# Editing a nanobody against a gammaproteobacterial DNA-binding protein

The target was a DNA-binding protein from Gammaproteobacteria.

Target sequence: MSIDQISLPKGVGPHAAKLLDAITGASTYEELNRAGGKAEGFVLGLESAKAIKSQIAESLYVAYDDAASNRAGELKG

Starting nanobody, numbered sequentially: AVQLQASGGGFVQPGGSLRLSCAASGFTDSIRARGWFRQAPGKEREFVSAINLIGGITYYADSVKGRFTISRDNSKNTVYLQMNSLRAEDTATYYCAAKTRALRGLFRYNYWGQGTQVTVSS

Modelled complex:
């Protein structure tokens, strides 16, 4: 779950990290889904505006999906 | 047409084992992840296990860690769930699911099989 190793445009890194924290800190499946949706929308926005290339977008999706899948396993439902 | 076919359910005594299979066909988009969920009567569907097909990383609900193992056979487009040390509380309908690059949240799977019943009872 290391998004610090992903090359991101100036000023994007802190926001990307904040979205990851929201995923890892979710306490319900509903919170997890909302946090995941926000992170997905962020990456889609960056890619659609051509602020990041598709390879970088995929790396972010993978990092967020990994965090969400781990958190899903930790939640009691 | 996209299909996920789950099989391998059955009746087993506590402490026993079962292996579930989920064959995928008809997908045109790259499958990002394959997962297993379960639902007991009167309860919400819950996450059991998943495998990320980029890198092969596996995930488990805390309640099944150490007892269940997810694996895949890419040549058959099939994932498996080996369930050992089964308990009465594992009784449920088990659904396999797949996620492509979907529009819905990162946790949500957008393709679902019909399910296979697992019953653990004396």
């Amino acid at each position: 779950m290391s998004i610090d190793q992903i090359s991101l445009p100036k000023g994007v890194g802190p926001h990307a990290a904040k979205l990851l924290d929201a995923i890892t800190g979710a306490s319900t499946y509903e919170e997890l889904n909302r946090a995941g949706g926000k992170a997905e929308g962020f990456v889609l926005g960056l890619e659609s505006a051509k602020a990041i290339k598709s390879q970088i977008a995929e790396s972010l999706y993978v990092a967020y999906d990994d965090a969400a899948s781990n958190r899903a396993g930790e939640l009691k439902g | 047409a996209v299909q996920l076919q789950a099989s391998g359910g059955g009746f087993v005594q506590p402490g026993g084992s079962l292996r579930l299979s989920c064959a995928a066909s008809g997908f045109t988009d790259s499958i990002r992840a394959r997962g297993w969920f379960r639902q007991a009567p009167g309860k919400e569907r819950e996450f059991v296990s998943a495998i990320n097909l980029i890198g092969g990383i596996t995930y488990y609900a805390d309640s099944v860690k150490g007892r269940f193992t997810i694996s895949r056979d890419n040549s058959k487009n099939t994932v498996y769930l080996q369930m050992n040390s089964l308990r009465a509380e594992d009784t449920a309908t088990y659904y396999c699911a797949a996620k492509t690059r979907a529009l819905r949240g990162l946790f949500r799977y957008n393709y679902w099989g019909q399910g296979t019943q697992v019953t653990v009872s004396s």

All structures were generated computationally, and every effect on binding was predicted from them rather than measured.

## Design 1: L103F and G105D

In the binder's CDR3 loop, Leu103 grazed target Glu40, while Gly105 grazed target Asn33 and Glu40. Together, L103F and G105D were predicted to be very harmful. No reliable binding position emerged. Placing aspartate near an acidic target residue may have caused repulsion, but neither edit was tested alone.

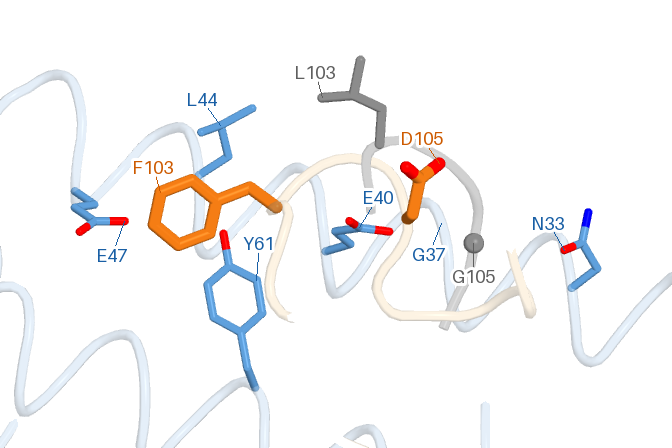
L103F and G105D on the earlier pose near target Asn33 and Glu40, with old side chains gray, new ones orange and target residues blue. These views use one predicted model apiece and draw its polar contacts as dashes; the text counts only contacts that most of the models share.

## Design 2: L106S

L106S replaced a CDR3 leucine that rested against target Gly36 and Glu40. The design came out ahead in the prediction and became the running best. Ser106 made no lasting contact, so the contacts did not explain the gain.

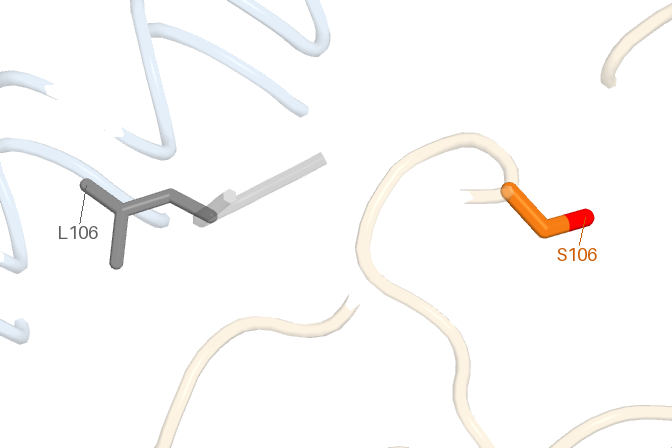
L106S, with the old binder laid onto the new pose.

## Design 3: G105I

G105I added a branched side chain at binder Gly105, which now had no consistent target partner. The prediction put it far behind, without a dependable pose. Perhaps the loop, as it then sat, needed glycine's flexibility or small size.

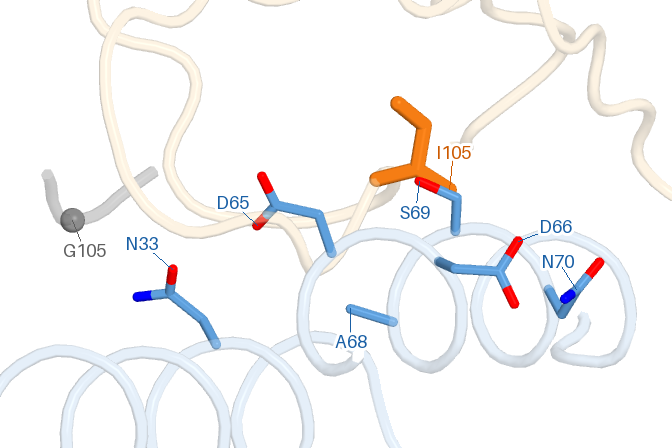
G105I on the earlier pose, near target Asn33, Asp65 and Ala68.

## Design 4: R32I and I54N

Arg32 in the binder's CDR1 formed salt bridges with target Glu58 and Asp65, and Ile54 in CDR2 brushed Glu58. R32I with I54N was predicted to be strongly harmful. The binder could not be placed reliably, possibly because the salt bridges were lost without a compensating contact, though I54N may have contributed.

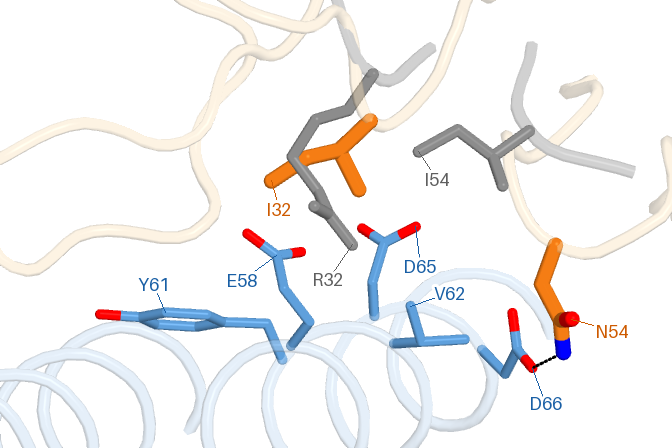
R32I and I54N beside target Glu58 and Asp65.

## Design 5: R101L, G105T and F107Y

R101L, G105T and F107Y all fell in CDR3. Arg101 had paired with target Glu58, whereas Gly105 and Phe107 lacked stable contacts. The design came out far behind in the prediction and had no convincing pose. Losing the salt bridge or constraining the loop could have been responsible.

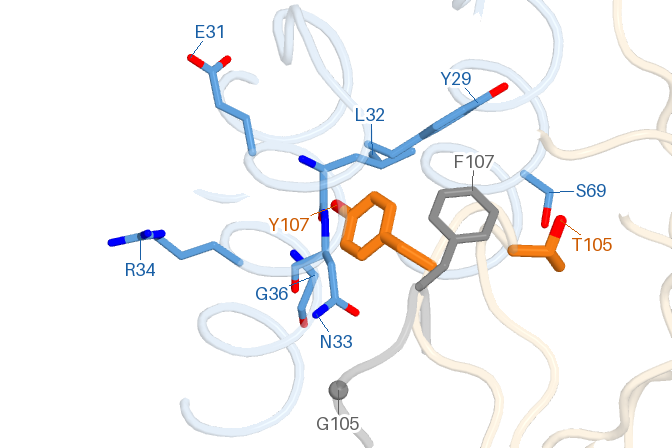
F107Y and G105T on the earlier pose, near target Tyr29, Leu32 and Asn33.

## Design 6: G105R

G105R put a long, positive side chain on the binder's still unengaged Gly105. The predicted effect was very harmful, and the binder's placement was uncertain. A charge complementary to this acidic target was apparently not enough here.

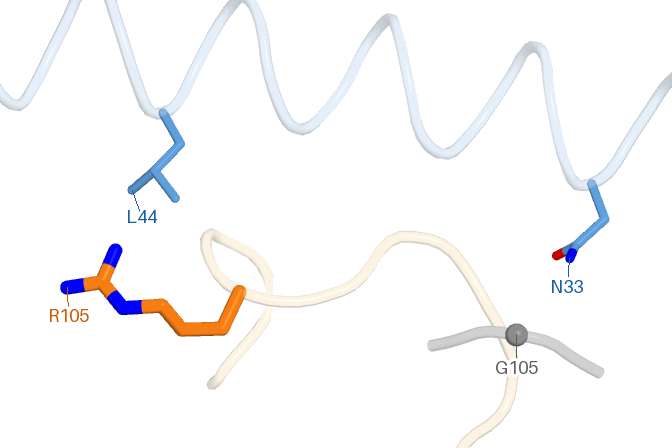
G105R on the earlier pose, with target Asn33 and Leu44.

## Design 7: R32Y and I57T

R32Y replaced the arginine bridging to target Glu58 and Asp65, and I57T changed a CDR2 residue with no regular partner. The pair was predicted to be helpful and joined L106S in the running best. Tyr32 lay against target Asp65, and Thr57 lightly touched target Asp66. Packing by the aromatic ring may have compensated for the salt bridges, although the credit could not be divided between the edits.

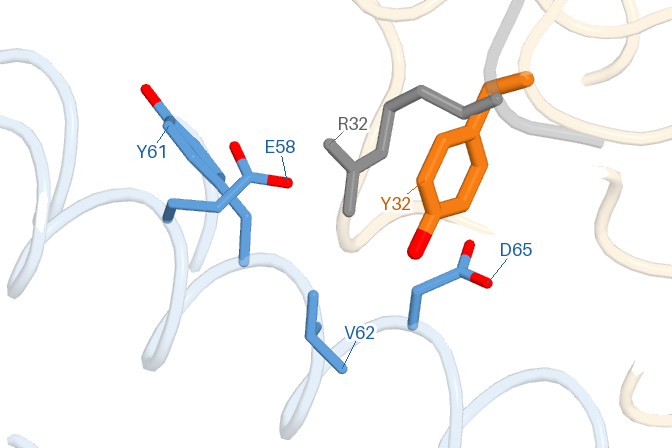
R32Y among target Glu58, Tyr61, Val62 and Asp65.

## Design 8: Y32R and R108K

Binder Tyr32 leaned on target Asp65, while Arg108 in CDR3 contacted target Asn33 and formed a salt bridge with Glu40. With Y32R and R108K, the design fell far behind in the prediction. Arg32 paired with Glu58, and Lys108 kept Asn33 but lost Glu40. Lysine's shorter reach, the missing ring, or both may have mattered.

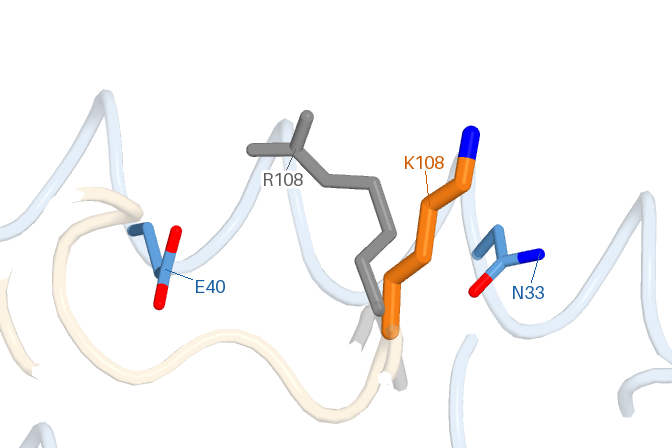
R108K beside target Asn33 and Glu40.

## Design 9: F107P

By now, binder Phe107 nestled against target Tyr29, Leu32, Asn33 and Ala72. F107P was predicted to be highly harmful, leaving no trustworthy pose. Proline probably could not cover this largely hydrophobic patch, and its rigid backbone may have distorted CDR3.

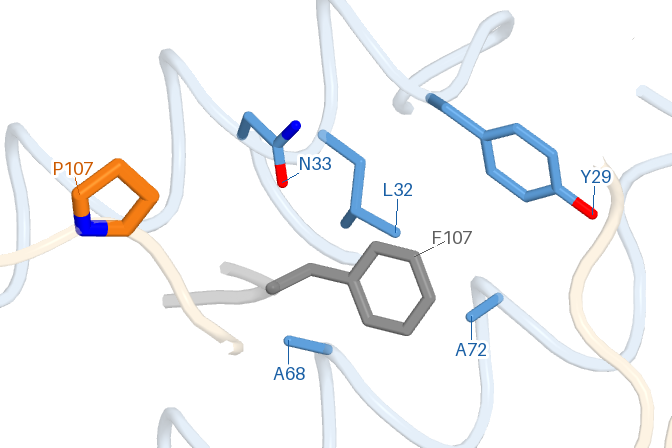
F107P on the earlier pose, near target Tyr29, Leu32 and Ala72.

## Design 10: A33K, L103H and G105I

Ala33 in the binder's CDR1 had no stable contact, Leu103 grazed target Glu40, and Gly105 skimmed target Gly36, Tyr61, Tyr64 and Asp65. The combination of A33K, L103H and G105I came out ahead in the prediction, and all three entered the running best.

Lys33 formed a salt bridge with target Asp65 and a hydrogen bond with Ser69, while His103 only grazed Glu40. Ile105 packed against target Gly36, Ala39, Glu40, Tyr61 and Tyr64 and made a backbone hydrogen bond with Glu40. Binder Tyr32 gained a hydrogen bond to Asp65, and backbone hydrogen bonds linked binder Arg104 to target Glu40 and binder Phe107 to target Asn33.

G105I alone had fared very poorly in design 3. Its effect therefore seemed to depend on context: the intervening or accompanying edits may have let isoleucine settle between the target's helices.

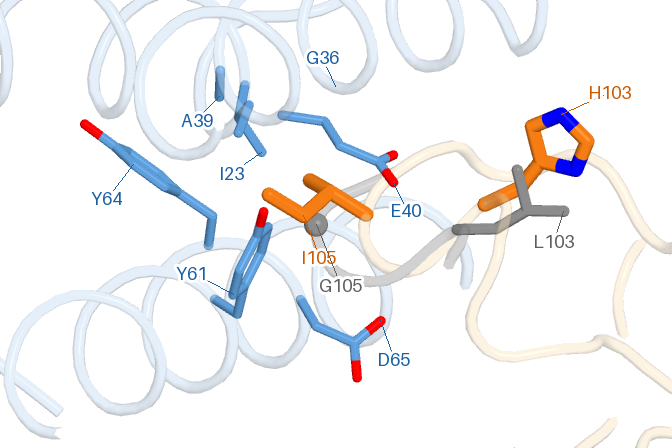
G105I and L103H near target Gly36, Glu40, Tyr61 and Tyr64.

## Design 11: K33E and G55S

K33E reversed the charge of the lysine engaging target Asp65 and Ser69, and G55S altered a CDR2 glycine without a steady partner. The edits were predicted to be harmful. Glu33 kept a hydrogen bond to Ser69 but brought its negative charge close to Asp65. Since Ser55 remained unengaged, the charge reversal was the likelier cause.

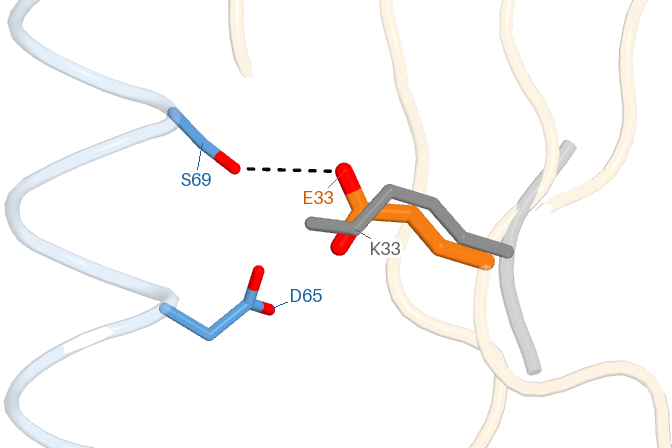
K33E beside target Asp65 and Ser69.

## Design 12: Y32F, R104Y and I105L

Binder Tyr32 hydrogen-bonded to target Asp65, and binder Ile105 filled the patch around target Gly36. Arg104 in CDR3 bridged to target Glu58 and also contacted Glu40 and Tyr61. Y32F, R104Y and I105L left the design far behind in the prediction.

Phe32, lacking a hydroxyl, lost the hydrogen bond. Tyr104 kept only Tyr61, and Leu105 only Glu40 and Tyr61. Any of these losses could have contributed, and even the conservative replacements shed contacts.

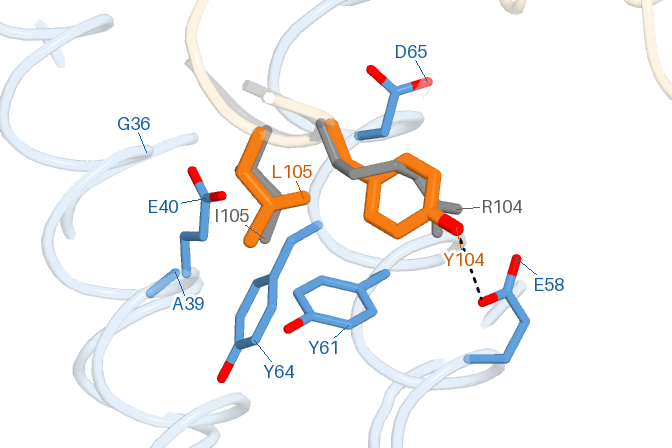
I105L and R104Y near target Glu40, Glu58 and Tyr61.

## Design 13: Y59T, R104Y and F107N

Tyr59 in CDR2 hydrogen-bonded to target Asp66 and lay along Asp66, Ser69 and Asn70. Binder Arg104 held target Glu58, and binder Phe107 covered the patch around target Tyr29. Y59T, R104Y and F107N were predicted to be very harmful together.

Thr59 retained only Ser69, Tyr104 and Asn107 made glancing contacts, and binder Ile105 lost its Glu40 hydrogen bond and Tyr61 packing. New contacts, including a salt bridge from binder Lys33 to Asp66, apparently could not offset such widespread losses.

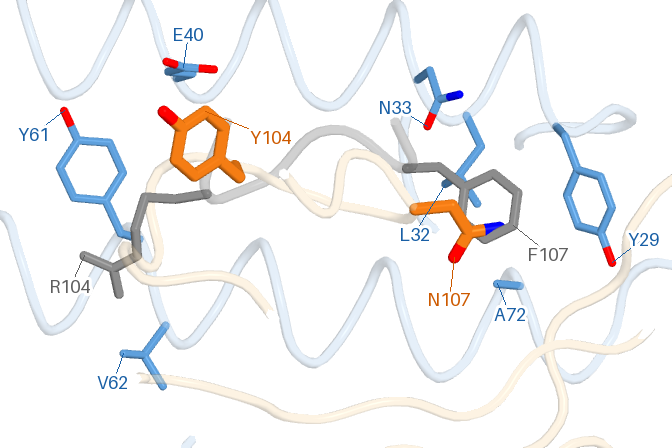
F107N and R104Y with target Tyr29, Asn33, Tyr61 and Ala72.

## Design 14: Y32R, H103L and I105G

Y32R, H103L and I105G restored starting residues in place of the tyrosine on target Asp65, the histidine grazing Glu40 and the isoleucine between the helices. The design came out behind in the prediction. Arg32 paired with target Glu58, while Leu103 and Gly105 touched the target only lightly. Binder Phe107 shifted from target Tyr29 and Ala72 to Gly36 and Ala68, suggesting that the reversions had unsettled CDR3.

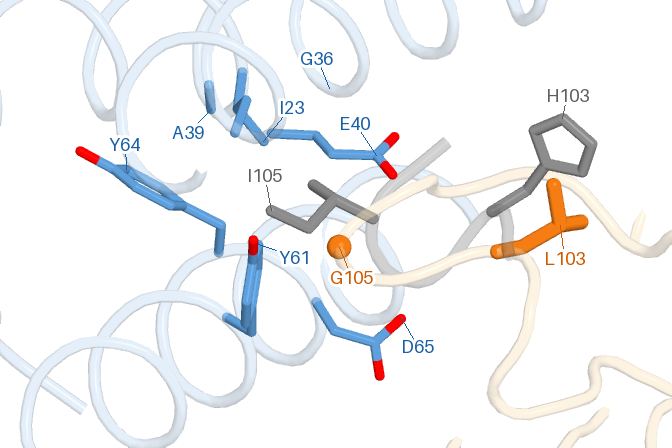
I105G and H103L near target Gly36, Glu40 and Tyr61.

## Design 15: A102F

A102F enlarged a CDR3 alanine that just reached target Glu40. It was predicted to be harmless but offered no clear gain, so the running best stayed. Phe102 also only brushed Glu40, suggesting that the ring found nothing more to pack against.

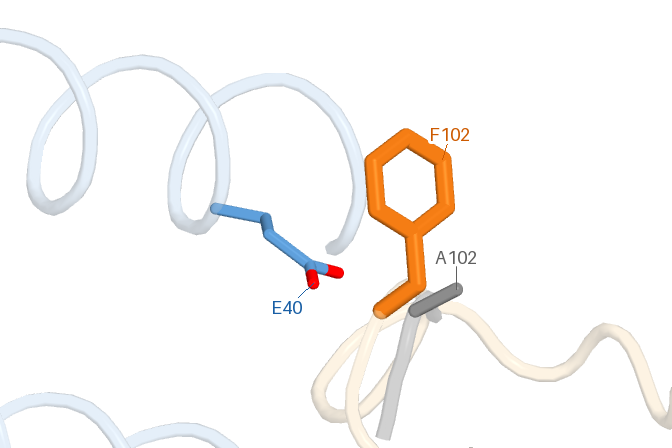
A102F beside target Glu40.

## Design 16: Y59H and A102H

Y59H replaced the tyrosine spanning target Asp66, Ser69 and Asn70, and A102H replaced the alanine near target Glu40. The prediction placed the pair far behind. His59 hydrogen-bonded to Asp66 and Asn70 but no longer packed against Asp66, His102 had no stable partner, and binder Ser106 gained a backbone hydrogen bond to Glu40. These modest changes did not readily explain so large a drop.

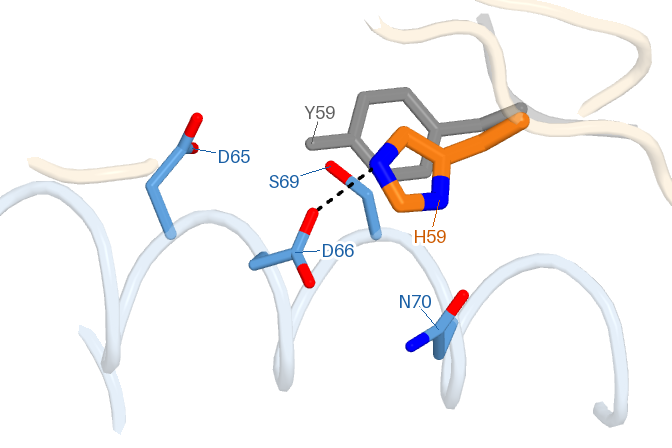
Y59H near target Asp66, Ser69 and Asn70.

## The best design and what the target wants

Design 10 was the best overall, far ahead of the start in the prediction and with a confidently modelled interface. It carried R32Y, A33K, I57T, L103H, G105I and L106S.

Final sequence: AVQLQASGGGFVQPGGSLRLSCAASGFTDSIYKRGWFRQAPGKEREFVSAINLIGGTTYYADSVKGRFTISRDNSKNTVYLQMNSLRAEDTATYYCAAKTRAHRISFRYNYWGQGTQVTVSS

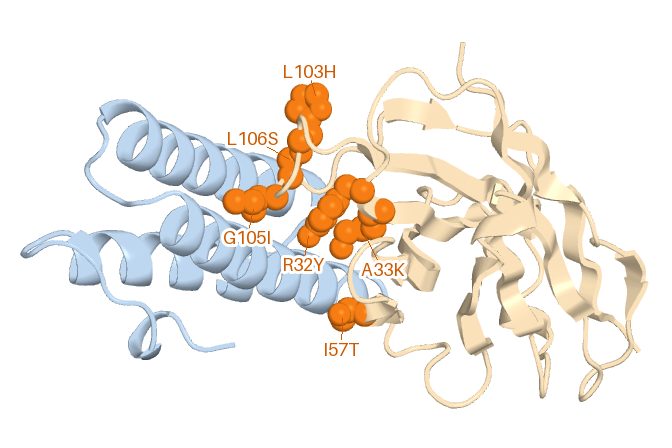
The final complex, with the target pale blue, the binder pale orange and side chains differing from the start as orange spheres.

The predictions favored hydrophobic CDR3 side chains fitted to the target's helices: isoleucine at 105 against target Gly36, Ala39, Tyr61 and Tyr64, and phenylalanine at 107 against target Tyr29, Leu32 and Ala72. Around them, the favored binder met acidic residues with positive ones, its Lys33 and Lys99 pairing with target Asp65 and its Arg104 with target Glu58. Binder tyrosines at 32 and 59 combined packing with hydrogen bonds to Asp65 and Asp66, and serine was preferred to leucine at 106. Framework residues Glu46, Phe47 and Asp62 added contacts but were never edited.

The predictions disfavored designs with acidic residues at binder position 33 or 105, or with replacements for Tyr59, Arg104, Phe107 or Arg108, although most of that evidence came from combined edits. Bulk at 105 was favored only as isoleucine, and only alongside the other edits of the best design.